Interviewer: The target is a plasmid mobilization protein from Ruminococcus: MRADYDLKNKKTSITMTDEDYSIIERKARLKGMKISPYMVDCAVHNDDKLTPEIKAKIQTIINEACSIVSQYDRAAAEYIHEEGKKIWSW

The starting binder is a nanobody, numbered sequentially: QVQLVESGGGLVQAGGSLRLSCAASGFTSNIQVNHWYRQAPGKEREWVAAIDNKFLDTHYADSVKGRFTISRDNAKNTVYLQMNSLKPEDTAVYYCNVLIYLGRGEFEDYWGQGTQVTVSS

The predicted pose of the binder on its target:
């Protein structure tokens, strides 16, 4: 749990590209946040990513779906399989 | 009674190779995914690699990618971890994990007892 109230007593400067700034600003706006608190929130909670254990469970369900779809549309099953593997890049 | 038997650990010099095995027996449901994890002294357990049973797709932690290869022999119900170009940083107890799907969104997993890998300078 981050401390964010009257404890803003640490300061750092960050340099980034214009494109990165625009992407971060857009994402912050979608969450109703200013850019600095948005960046702190993301960094503090970055370890909420999917674990390999959860990825394996998701992959198992996707593989079952691929088996079913392949009976009707082999190209669609291959597409689902290839897109499903991308969870491991996350 | 379900059993996971890991083997292949040992002492090896840096740059060397080892092949770990994890033989599964007594499972009434098909194993869906096999994992390898490792734990060095004083560190948290870390995921190393995974292979799925359906398509045999493989996935690796960045720290081992290009050096380690996971594979599976479905006839023997055994998974392997080929470890090449070993470094002292690879020293750990290596654990086999299996994921079983029970249907209806329910899963179980099982762990082996671990096998020690020690890489000397």

Designer: Every structure and binding outcome here is computed, not measured.

Interviewer: Is the F55R variant expected to keep, gain or lose binding?

Designer: Likely to keep it. Neither phenylalanine nor arginine at this CDR2 position makes steady contact with the target. The starting design remains the incumbent.

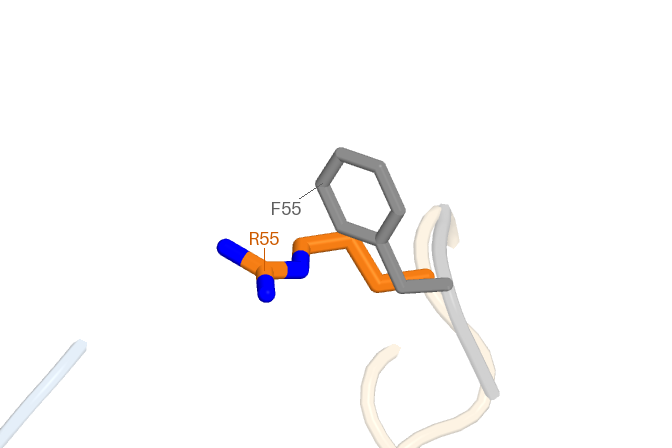
F55R, with the old binder laid onto the new pose and no target residue near enough to draw; close-ups show old side chains gray, new ones orange and target residues blue. Dashes in these pictures mark polar contacts in a single prediction; some don't hold up in repeat predictions, and the text doesn't count them.

Interviewer: Would you expect F55H/H59L/Y101T to loosen the binder's hold?

Designer: Yes, the predicted hold loosens. These CDR2 and CDR3 residues have no stable contacts beforehand, and the variant has no reliable pose, so I cannot blame any one change.

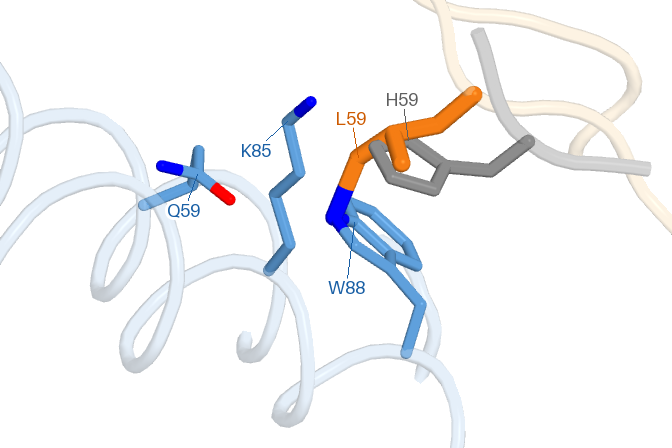
H59L with target Q59, K85 and W88.

Interviewer: Is Q32L/L99F favourable for binding?

Designer: No, it is predicted to be unfavourable. It adds hydrophobic surface to CDR1 and CDR3 at positions lacking steady contacts, and no dependable placement emerges.

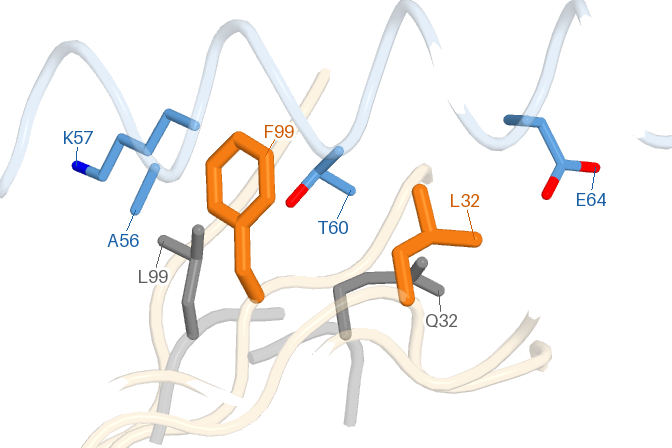
Q32L/L99F with target A56, K57, T60 and E64.

Interviewer: What should H59D do to binding?

Designer: Likely weaken it. An acid replaces a CDR2 histidine that has no consistent partner, and the pose is too uncertain to show why that hurts.

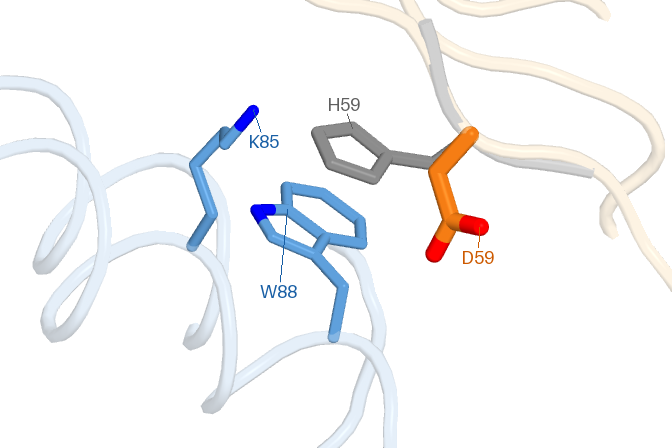
H59D laid onto the earlier pose, with target K85 and W88.

Interviewer: Would H59V/L99W loosen the hold?

Designer: Yes, in the prediction. Valine shortens a CDR2 side chain and tryptophan enlarges one in CDR3, but again there is no trustworthy pose to interpret.

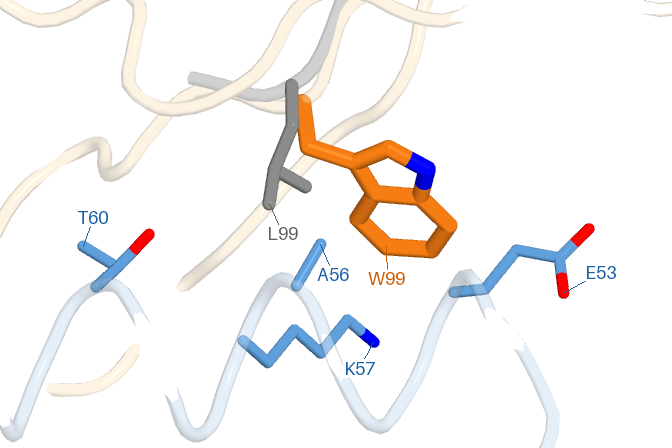
L99W laid onto the earlier pose, with target E53, A56, K57 and T60.

Interviewer: Is H59K a favourable change?

Designer: It is computed to be neutral. The pose shifts: the lysine rests against target W88, where histidine had no steady contact, and binder Y101 meets target I61 and E64. Those contacts bring no clear benefit, so the starting design stays.

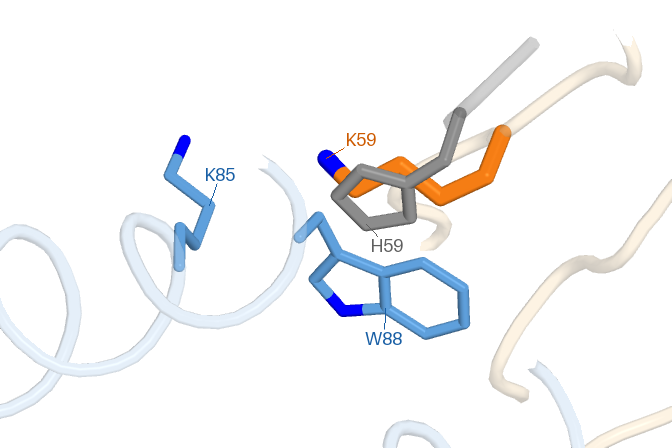
H59K with target K85 and W88.

Interviewer: Should F55E keep, gain or lose binding?

Designer: Likely keep it. Glutamate finds no lasting partner, just like phenylalanine and arginine, so charge here seems unimportant at this stage.

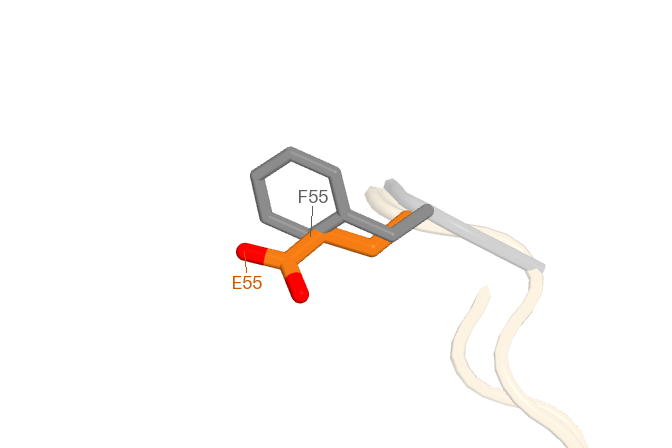
F55E, with the old binder laid onto the new pose and no target residue near enough to draw.

Interviewer: Would F55H alone loosen the hold?

Designer: No, the modelled hold is about the same, and histidine forms no steady contact either. The earlier triple variant's loss therefore probably involves H59L, Y101T or the combination.

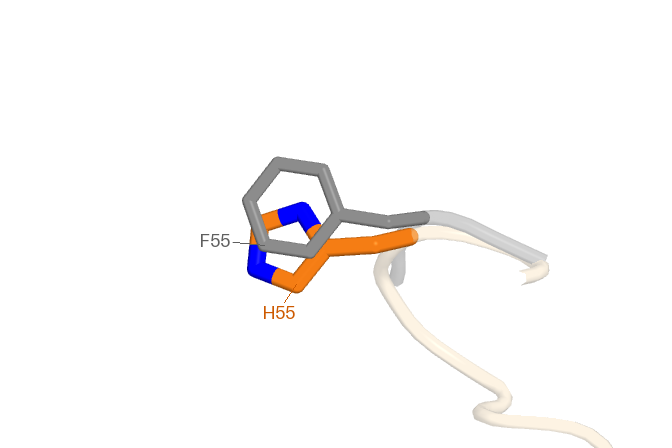
F55H, with the old binder laid onto the new pose and no target residue near enough to draw.

Interviewer: Is F107N favourable?

Designer: Yes, it is predicted to be. The CDR3 phenylalanine has no stable contact, whereas asparagine hydrogen-bonds to target T60. The pose shifts, and binder I31 settles against target T60, N63 and E64. A smaller, polar side chain may let the loops seat better on this helical surface. This becomes the incumbent.

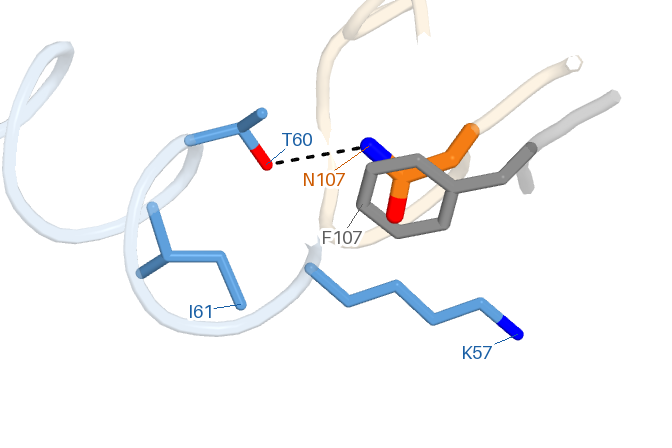
F107N with target K57, T60 and I61.

Interviewer: What is expected of D57Y?

Designer: A large predicted loss of binding. The CDR2 aspartate hydrogen-bonds to target H81; with tyrosine, no reliable pose remains. The site may need a compact acidic group that a neutral ring cannot replace.

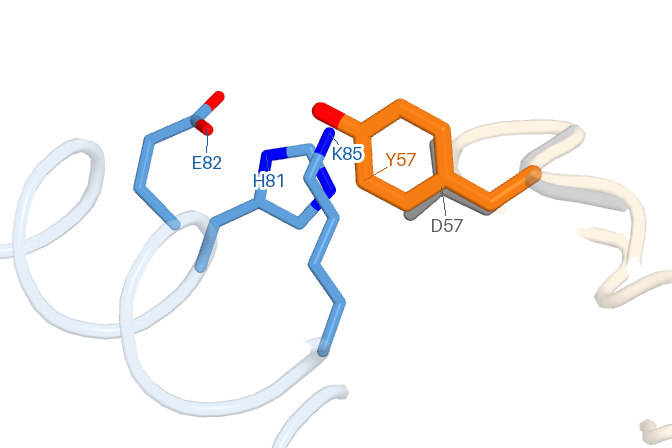
D57Y laid onto the earlier pose, with target H81, E82 and K85.

Interviewer: Would I31N/L99I loosen the hold?

Designer: No, the modelled hold tightens. In CDR1, isoleucine only packs against target T60, N63 and E64. Asparagine still touches T60 and hydrogen-bonds to its backbone and to E64, which plausibly suits so polar a patch. In CDR3, binder residue 99 moves from target A56 and K57 to E53, while binder Y37 loses its hydrogen bond and packing with E53. Binder H35 also reaches target W88, and binder D57 reaches target K85. The two changes share the credit and both carry forward.

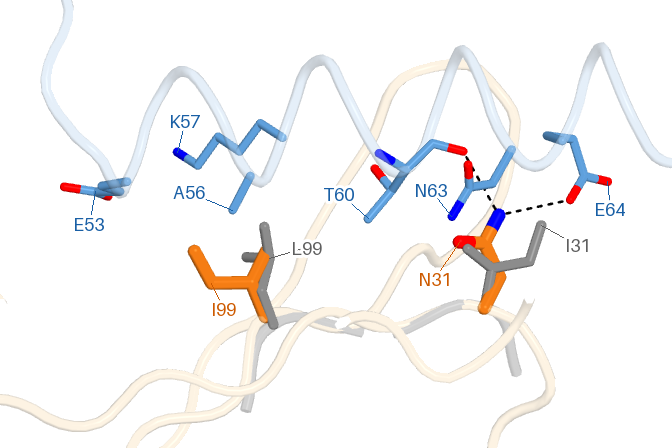
I31N/L99I with target E53, A56, K57, T60, N63 and E64.

Interviewer: Is H35L/D52N/L56G favourable?

Designer: Yes, the prediction favours it. Leucine in CDR1 keeps histidine's packing on target P52 and A56, both nonpolar, but gives up W88. In CDR2, asparagine retains aspartate's hydrogen bond to target N63 and adds packing on Q59. Binder residue 56 has no steady contact before or after.

Elsewhere, binder N31 switches a hydrogen bond from target E64 to N63, binder D57 packs against target H81, and binder I99 reaches target K57. Binder H59 loses a hydrogen bond to target W88, and binder Y101 leaves target I61. Better-matched polarity may explain the gain, though no change is isolated. All three enter the incumbent.

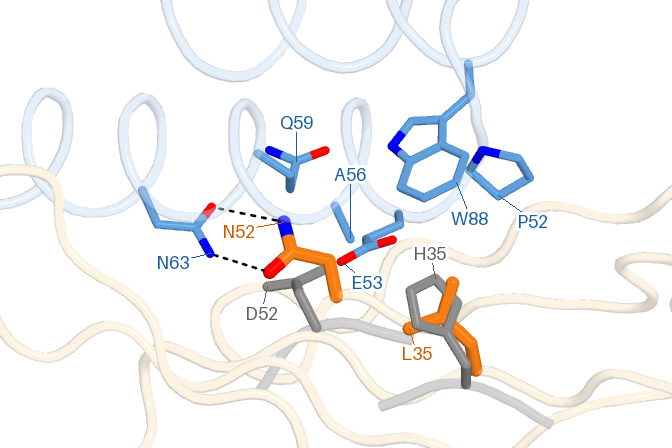
H35L/D52N with target P52, E53, A56, Q59, N63 and W88.

Interviewer: Should D57W keep, gain or lose binding?

Designer: Likely lose a great deal. Tryptophan lies against target Q59, H81 and K85, but forfeits aspartate's hydrogen bond to H81 and salt bridge with K85. Binder V33 also leaves target W88, and smaller gains by binder N31 and Y101 do not compensate. Together with D57Y, this suggests aromatic bulk is a poor substitute for the carboxylate.

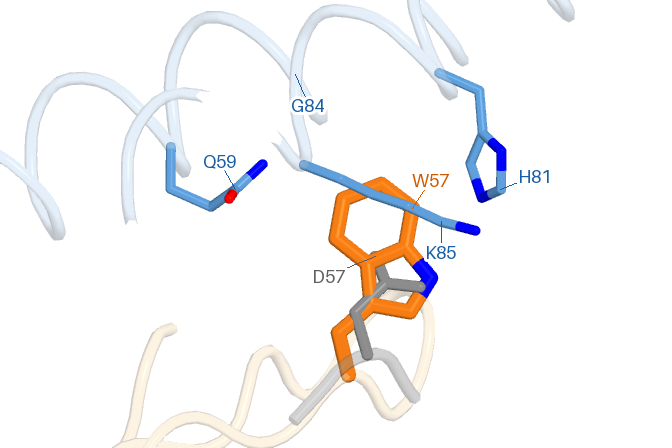
D57W with target Q59, H81, G84 and K85.

Interviewer: Would V33Y/K54S loosen the hold?

Designer: Yes, it is expected to loosen. Tyrosine in CDR1 keeps valine's contacts with target A56, Q59 and W88 and adds a hydrogen bond to W88. Serine in CDR2 hydrogen-bonds to target N63 but loses lysine's bond to S67. Binder N31, N52 and I99 each lose some packing, although binder H59 and Y101 regain contacts. Crowding by the ring or serine's shorter reach could be responsible. The incumbent stays.

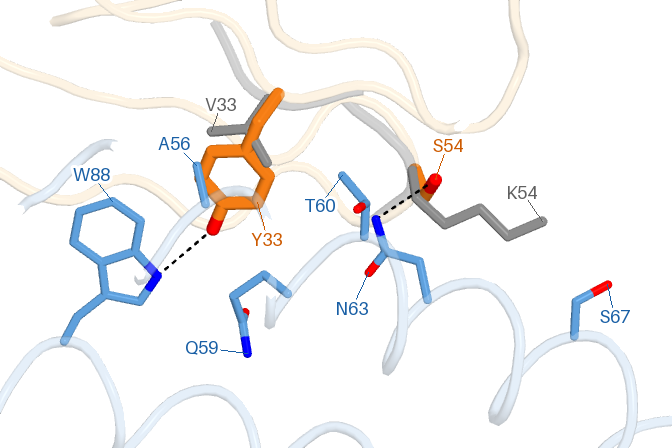
V33Y/K54S with target A56, Q59, T60, N63, S67 and W88.

Interviewer: Is N31I/I99L, restoring both starting residues, favourable?

Designer: No, it is computed to be unfavourable. Isoleucine loses asparagine's hydrogen bonds to target T60 and N63 and finds no steady contact, while leucine trades target E53 for T60. Binder Q32 steps in at target T60 and N63, but binder V33 loses target A56 and W88, and binder F55 loses target N63. This supports keeping N31 and I99 together, without separating their contributions.

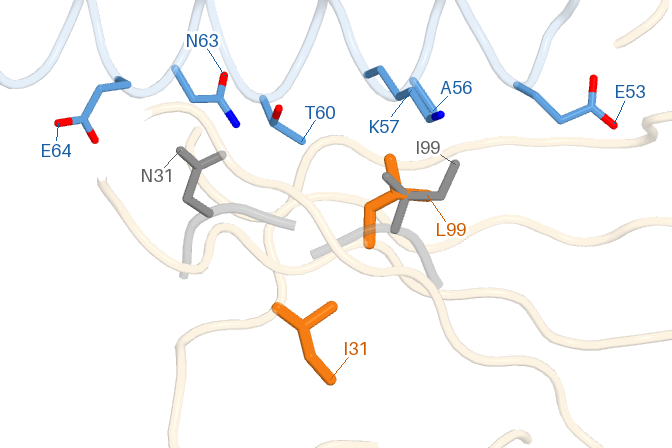
N31I/I99L with target E53, A56, K57, T60, N63 and E64.

Interviewer: Is N107S expected to keep, gain or lose binding?

Designer: Likely to keep it. Serine only grazes target K57 and lacks asparagine's hydrogen bond to T60, so that bond looks dispensable here. The earlier F107N gain may owe more to removing phenylalanine. The incumbent keeps asparagine.

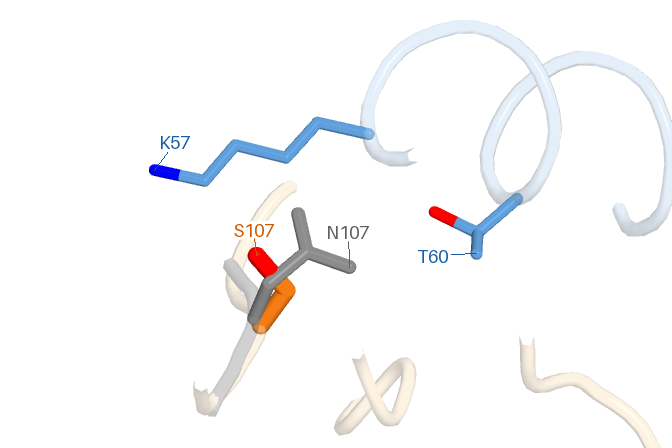
N107S with target K57 and T60.

Interviewer: Which design is best overall?

Designer: The one carrying I31N/H35L/D52N/L56G/L99I/F107N, predicted to bind far better than the start, with a confidently modelled interface: QVQLVESGGGLVQAGGSLRLSCAASGFTSNNQVNLWYRQAPGKEREWVAAINNKFGDTHYADSVKGRFTISRDNAKNTVYLQMNSLKPEDTAVYYCNVIIYLGRGENEDYWGQGTQVTVSS

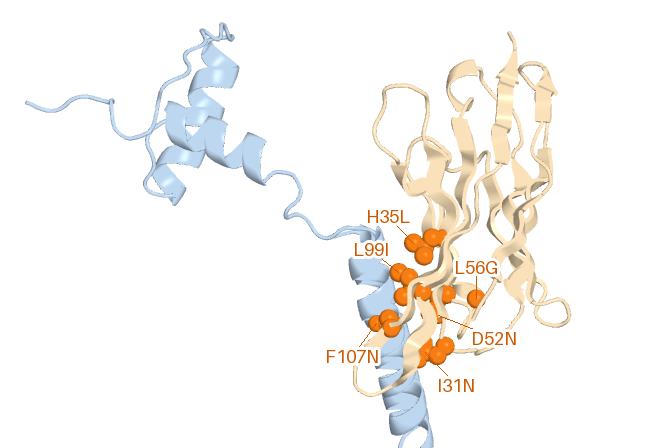
The final complex, with the target pale blue, the binder pale orange and side chains that differ from the start as orange spheres.

Interviewer: What does this target want from a binder?

Designer: The predictions favour a small acid at binder position 57, engaging target H81 and K85. They favour hydrogen-bonding partners along the target's polar helical stretch: binder N31 for T60 and N63, binder N52 for N63, and binder K54 for S67.

Nonpolar packing supplies much of the rest. Binder V33, L35, W47, A50 and I99 cover the patch around target P52, A56 and W88, with binder H59 also against W88. Binder Y101 lies on target T60 and E64. Binder F55 ends up against target N63, C66 and H81, so its early tolerance may no longer apply. At binder position 107, a small polar residue, asparagine or serine, suffices.

The predictions argue most strongly against large aromatics at binder position 57. They also disfavour phenylalanine at 107, aspartate at 59 in the starting design, and the pairs V33Y/K54S and N31I/I99L. Binder D109 sits near the like-charged target E53, a possible repulsion that no variant tests.